# Minibinder mutations against a phosphonate-binding protein

The target is the phosphonate-binding periplasmic protein from Synechococcales.

Target sequence: MPTQKLQLSLAARLLTGIVVATAVASCGSGPLGTESPVLHIGAIPDQNPEKLNRLYSSLSAELSDQLKVPVEYVPVSNYPAAVTAFRTGSLDLVWFGGLTGVQARLQTPGAKVLAQRDIDAKFTSVFIANGASGLRPFSTGDQLTNLKGRRLSFGSESSTSGRLMPQYFMSQNGVGTDELAGGAPGFSGSHDATIAVVQSGAYEVGALNEQVWKSNVEDGRADPNKVSVIWRTPPYVDYHWVARPDLDERFGNGFTNKVQTALLAITADTPRGETILELFGAAEFIPAQNSDYDKIEAVGRQLGKIR

Starting binder sequence: MKPKDMTDEQFLAFIKALVEYLNRSYPDKKLSDEDAEELFKAFRENGQDDFEEIFEILEELYTE

Structure prediction before any mutation:
Amino acid sequence: MPTQKLQLSLAARLLTGIVVATAVASCGSGPLGTESPVLHIGAIPDQNPEKLNRLYSSLSAELSDQLKVPVEYVPVSNYPAAVTAFRTGSLDLVWFGGLTGVQARLQTPGAKVLAQRDIDAKFTSVFIANGASGLRPFSTGDQLTNLKGRRLSFGSESSTSGRLMPQYFMSQNGVGTDELAGGAPGFSGSHDATIAVVQSGAYEVGALNEQVWKSNVEDGRADPNKVSVIWRTPPYVDYHWVARPDLDERFGNGFTNKVQTALLAITADTPRGETILELFGAAEFIPAQNSDYDKIEAVGRQLGKIR
Amino acid sequence: MKPKDMTDEQFLAFIKALVEYLNRSYPDKKLSDEDAEELFKAFRENGQDDFEEIFEILEELYTE
């Protein structure tokens, strides 16, 4: 049992606060030559880390072949870290949810939306409930009042499909988060974790990304006999790729358009393209633009997530 | 419901659920029920009430 080592490591982290230093001090043995710049890609850590590593390793290889530059996936520990890393230039191209993508663009003038999945134009969230809660499926939003007094978990505080839009639809139907058990929601950190905390019974209800719910049922990690979908949101726009404004200066004229073209060219006609699209849960990437996310910005301001 | 508003039983159950999830997510590292109980105690002793910090601490234990 590594309990003593765990205690020492935990005590050090709690006493100093957890500061995951994302600042990279140069540790090279000497100056690098004038090699091609590296395109750093990232994503909000919205799912199982093992799945995300497989997806973004395959995507990095695909983009590197298409763009003829090195492409490196750089994982981050939470949703705000993805926004910060994009703002500071540590990440060049990031897969954001609706809210985090808007936050990133507001913090980085000139940042550009390039693409979304075919499913992102009509994205949905689901509310799931533990069977022991006694909650039953319902079809109309006015029945969201059934959630009052319940222990409800969202995913990340910065999630669109796992927090912002579920909370928005609750509020539109007269359910404030202050009317939940304990006067506030819980947060699990990710869509996969929301399933875990609801399936275990730690929370009675959760809200999350419907695509992730379906994927976890298909993979056997969610048991639909123990946890059921009780309500599905109306559709909204969600996930998208956002690029930094300085790519053409760093990689050459037209590079941002080449990135968009490379993303849109990913097809299931190759084994790697099929793997990428399957792990994204999509048939294709399609063009998107900044103004497609104006509604998400408006909801973010209404709920106090964007000033 | 925030960590400070949970009973000890509720907060321990939450920590155990996250540990169980992370054990499945990181097949090369597994924390025991005893480790989850120690994490619960440490979070309580330090007055931890921030979900994002809890997640960061837990995941770092699996990536070190």

All structures and binding effects described here are computed predictions, not laboratory measurements.

## 1. M1Q

Binder M1, in the N-terminal loop, rests against target R151, A181 and G182, while its backbone hydrogen-bonds to A184, P185 and Y203. Is M1Q predicted to enhance binding over the starting design?

No, predicted binding falls sharply, and the start remains the running best. The candidate cannot be placed reliably on the target. Since glutamine offers the same backbone groups, methionine's nonpolar side chain probably helps seat the terminus.

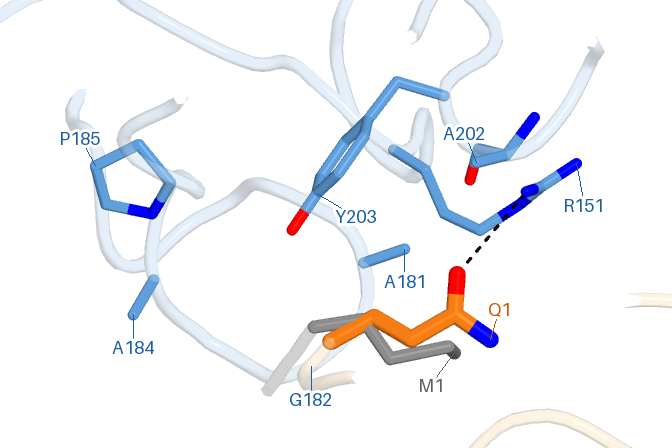
M1Q is shown with the old side chain gray, the new one orange, and target residues including R151, A181 and Y203 blue. The close-ups each come from a single predicted structure, whose polar contacts are dashed; a bond that most other predictions lack is treated as absent in the text.

## 2. L18M and F51N

Binder L18 in helix 1 touches target V197, and binder F51 in helix 3 lies against target G186 and F187. Is L18M with F51N an improvement over the running best?

No, it is predicted to be a large step backward, and both mutations are dropped. No dependable binding arrangement emerges, and the loss cannot be assigned to either mutation alone.

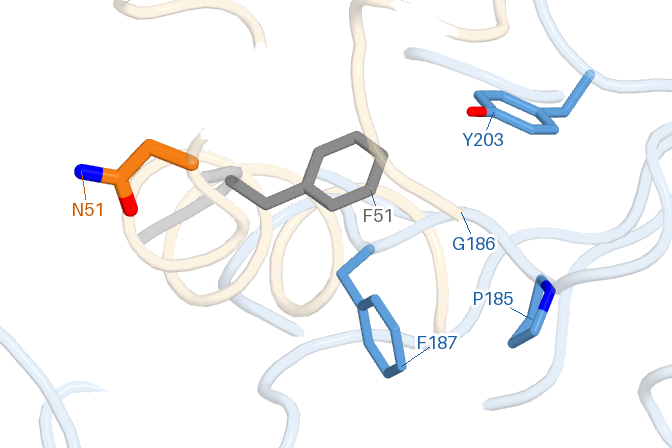
F51N is overlaid on the earlier pose beside target G186, F187 and Y203.

## 3. D35L and A42Y

In binder helix 2, D35 hydrogen-bonds to target T3 and touches target L6, while A42 meets target L10. How do D35L and A42Y together alter the interaction?

The predicted interaction is diminished, so neither is kept. L35 only grazes target L6, and Y42 still meets L10. Binder M1, N46 and L61 lose contact with target G182, L14 and L6, respectively. The missing hydrogen bond, tyrosine's bulk or both may disturb the fit against the target helix.

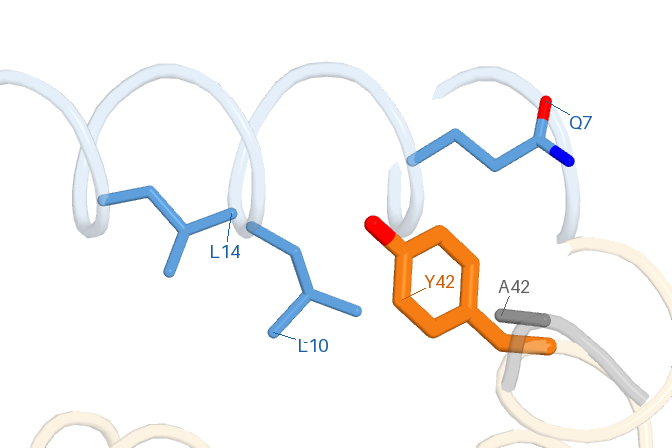
A42Y appears with target Q7, L10 and L14.

## 4. M6Y

Binder loop residue M6 leans on target Y203. Does M6Y enhance predicted binding?

No, it greatly reduces predicted binding and is set aside. The candidate's placement is too uncertain to read contacts from. A rigid aromatic ring may not fit where flexible methionine can bend around the target's tyrosine.

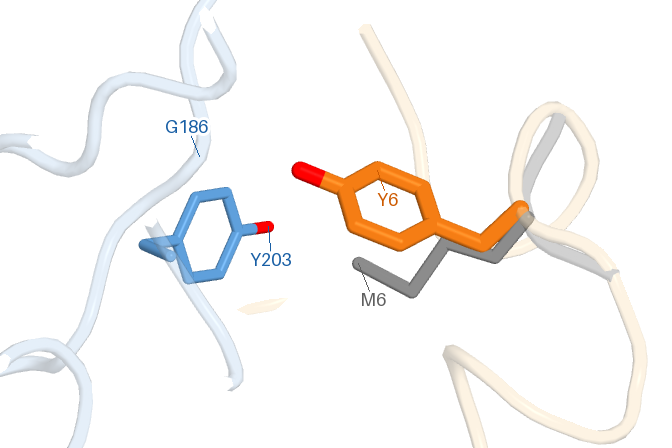
M6Y is overlaid on the earlier pose near target G186 and Y203.

## 5. F55L

Binder F55 in helix 3 lies along the target loop at F187, S188 and G189. Is F55L an improvement over the running best?

Yes, it is a large predicted improvement and becomes the running best. L55 touches only target S188, while binder K2 gains contact with target A184. The smaller side chain may let the binder settle more comfortably along this loop, although the contacts hardly explain so large a gain.

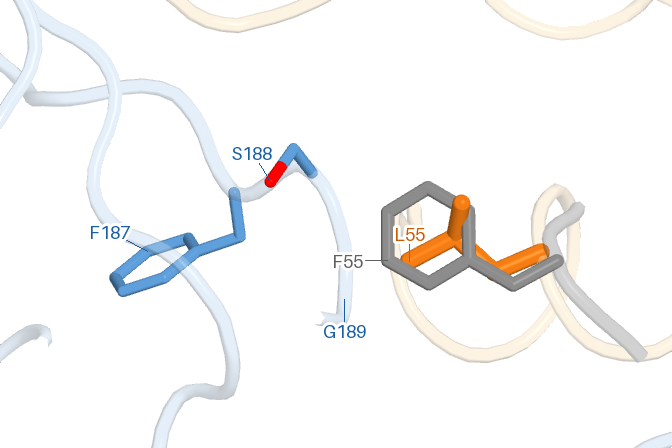
F55L is shown beside target F187, S188 and G189.

## 6. L39P

In the running best, binder L39 in helix 2 meets target L10. How does L39P alter the interaction?

The predicted interaction is greatly diminished, so leucine stays. The binder shifts and P39 touches target L6 instead, while binder L18, Y21 and Y26 part from target V197, N48 and P49, respectively. Proline lacks the backbone NH used in helical hydrogen bonds, so it probably distorts helix 2.

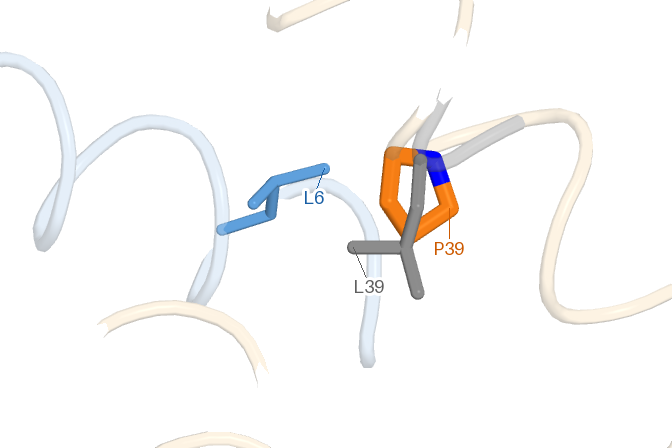
L39P appears near target L6, with the old binder overlaid on the new pose.

## 7. R24E

Binder R24 in helix 1 sits near target R221, another positive charge. Does R24E enhance predicted binding?

No, predicted binding is essentially unaltered, and the mutation is not carried forward. E24 does form a salt bridge with target R221. Water may screen these charges enough that turning repulsion into attraction counts for little.

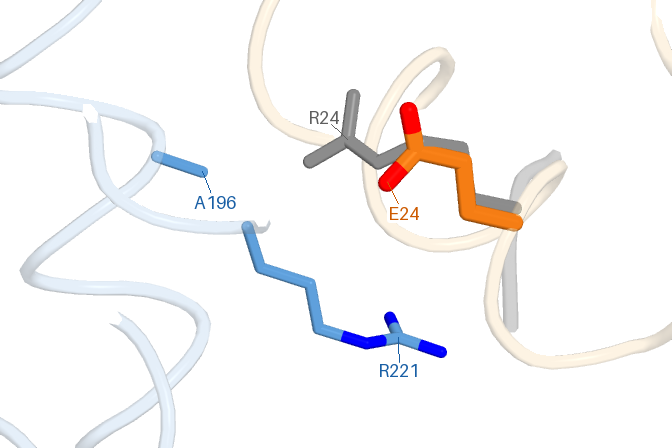
R24E is shown with target A196 and R221.

## 8. Y21T

Binder Y21 in helix 1 nestles against target N48, D192, A193 and A196. Is Y21T an improvement over the running best?

No, the prediction is a large step backward, and tyrosine stays. No trustworthy complex emerges. Threonine is probably too short to cover this patch as the ring does, and its branching near the backbone is less suited to a helix.

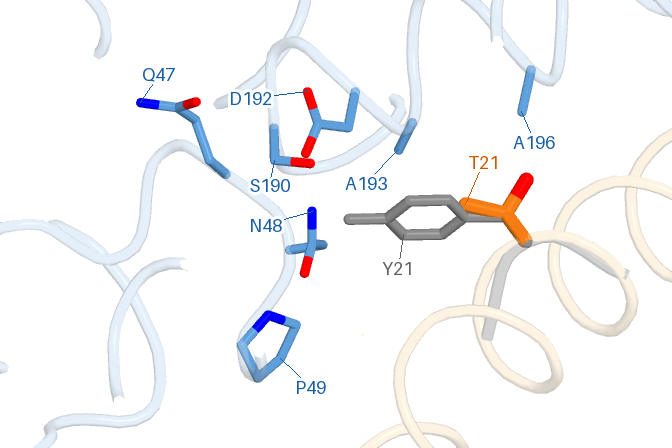
Y21T is overlaid on the earlier pose near target N48, D192, A193 and A196.

## 9. K2R and E59Q

Binder loop residue K2 contacts target A184, while binder E59 in helix 3 just brushes target P49. How do K2R and E59Q together alter the interaction?

The predicted interaction is enhanced, and both join F55L in the running best. R2 still contacts target A184, and Q59 lightly touches target S77. These small differences do not explain the gain, and neither mutation can take the credit alone.

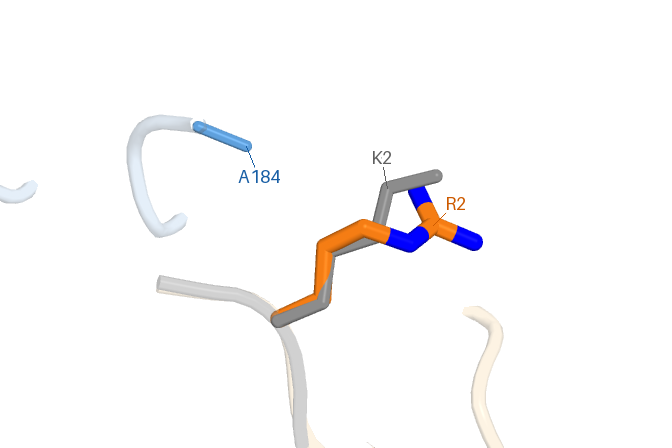
K2R appears beside target A184.

## 10. F51L

The ring of binder F51 rests on target loop residues G186 and F187. Does F51L enhance predicted binding?

No, it sharply reduces predicted binding and is dropped. L51 keeps the same partners, and binder E52 gains contact with target F187 and a hydrogen bond to the backbone of target E157. However, binder R2 leaves target A184 and binder L55 leaves target S188. Leucine's shape may seat the binder less well along the loop, suggesting that being nonpolar is not enough here.

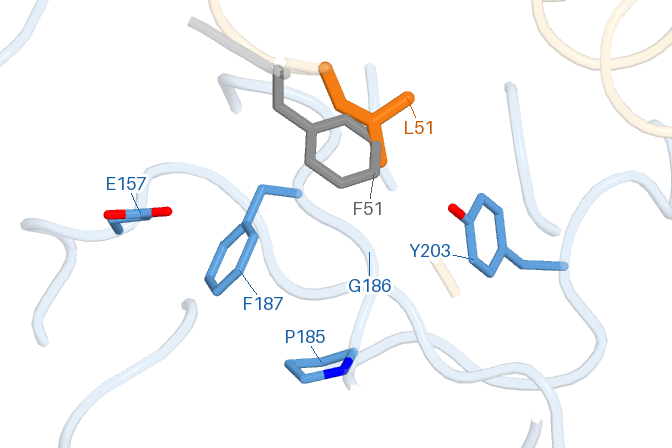
F51L is shown with target E157, G186, F187 and Y203.

## 11. N46I and E52W

Binder N46 in helix 2 touches target L14, and binder E52 in helix 3 lies near the similarly charged target E157. Is N46I with E52W an improvement over the running best?

No, it is a major predicted setback, and neither is kept. The candidate has no reliable position on the target. Tryptophan may crowd the target loops, or isoleucine may fit poorly in asparagine's place, but their effects cannot be separated.

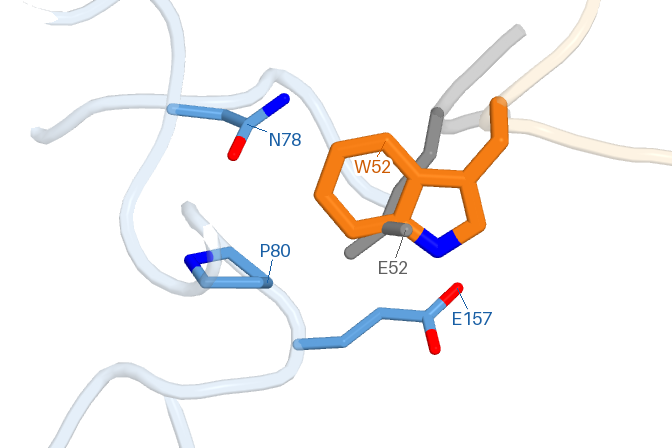
E52W is overlaid on the earlier pose near target N78, P80 and E157.

## 12. E56V

Binder E56 in helix 3 makes only glancing contact with target V19, S77 and N78. How does E56V alter the interaction?

It leaves the predicted interaction about the same, so glutamate stays. V56 settles against target I18, while binder E60 loses its packing against target R13. The gain and loss may roughly cancel.

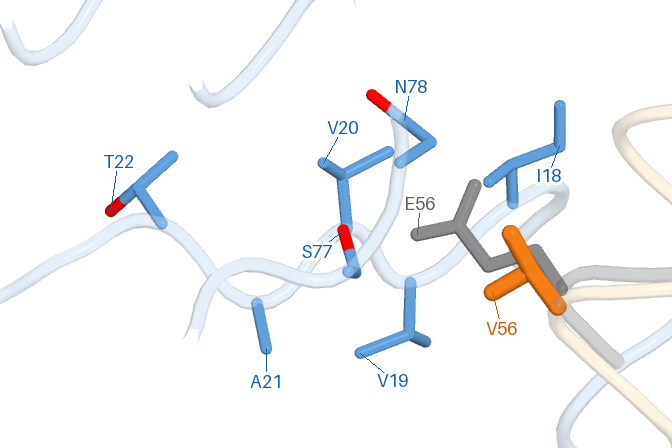
E56V appears with target I18, V19, S77 and N78.

## 13. F51Q

Binder F51 still lies against target G186 and F187. Does F51Q enhance predicted binding?

Yes, it enhances predicted binding and enters the running best. Q51 hydrogen-bonds to target Y203 and the backbone of target F187. Binder E52 now touches and hydrogen-bonds to target S156 and also bonds to the backbone of target E157, although binder L55 parts from target S188.

Glutamine seems to combine suitable reach with an amide that satisfies the loop's polar groups. Leucine's side chain cannot make these bonds. Asparagine may be too short, though it appears only alongside L18M.

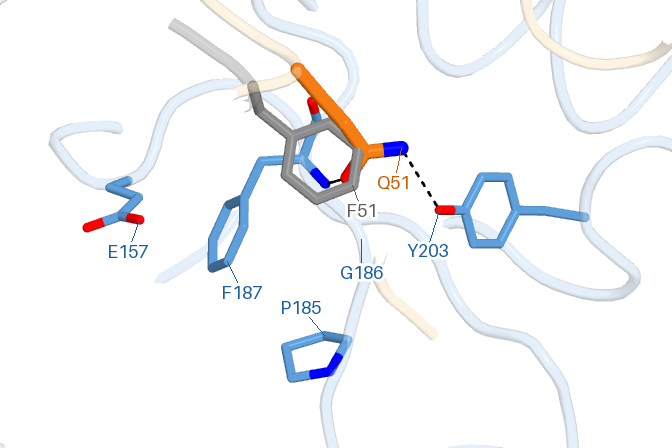
F51Q is shown beside target E157, G186, F187 and Y203.

## 14. Y21R and E52N

Binder Y21 covers target D192, A193 and A196. Binder E52 touches target S156, F187 and G189, hydrogen-bonding to S156 and the backbone of E157 despite that residue's like charge. Is Y21R with E52N an improvement over the running best?

No, it is predicted to be far worse, and both are dropped. No credible bound arrangement is found. Losing the ring may matter, as Y21T suggests, but the shorter asparagine could also miss E52's hydrogen bonds.

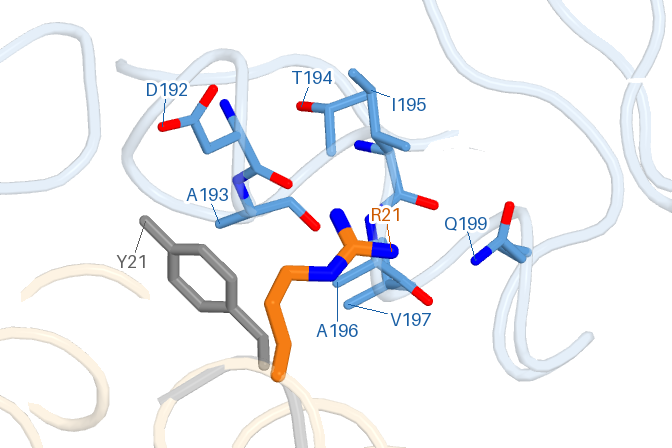
Y21R is overlaid on the earlier pose beside target D192, A193 and A196.

## 15. Q59F

Binder Q59 in helix 3 now only skims target P49. How does Q59F alter the interaction?

The predicted interaction is practically unaltered, so glutamine stays. F59 lies against target P49, but binder L18 loses contact with target V197. One nonpolar contact may simply replace another.

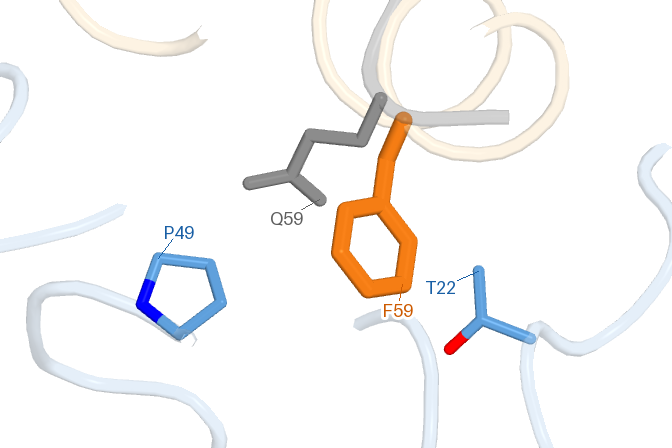
Q59F appears with target T22 and P49.

## What the predictions favor

The best design overall is candidate 13, carrying K2R, F51Q, F55L and E59Q. It is predicted to bind far better than the start, with a confidently modelled interface.

Final binder sequence: MRPKDMTDEQFLAFIKALVEYLNRSYPDKKLSDEDAEELFKAFRENGQDDQEEILEILQELYTE

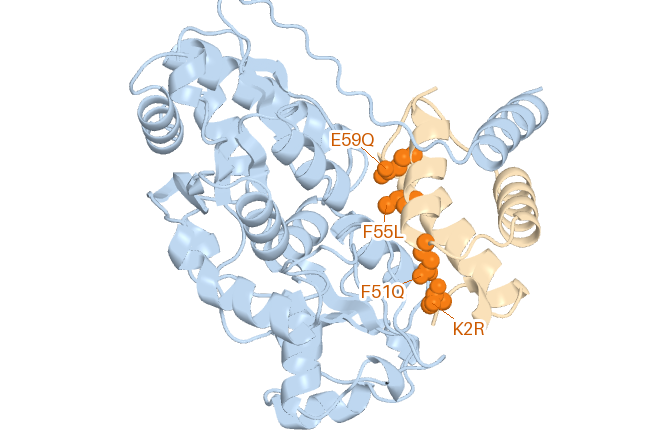
The final complex shows the target in pale blue, the binder in pale orange and the side chains that differ from the start as orange spheres.

The predictions favor flexible, nonpolar methionines at binder positions 1 and 6, against target R151 and Y203, respectively. In binder helix 1, they favor tyrosine at 21 over target D192, A193 and A196, while binder F14, A17 and L18 gather around target V197. An intact helix 2 lays binder L39, A42, F43 and N46 along target L6, L10 and L14, with binder D35 hydrogen-bonding to target T3.

Facing the target loop around F187, the favored binder combination is hydrogen-bonding glutamine at 51 and leucine rather than phenylalanine at 55. Glutamate at 52 adds hydrogen bonds, though no candidate isolates its contribution. R2 and Q59 are supported only as a pair.

The predictions argue against M1Q, M6Y, proline at 39, threonine at 21 and leucine at 51, as well as the pairs L18M/F51N, D35L/A42Y, N46I/E52W and Y21R/E52N. A salt bridge at binder position 24, or extra nonpolar contact at 56 or 59, brings no clear predicted benefit.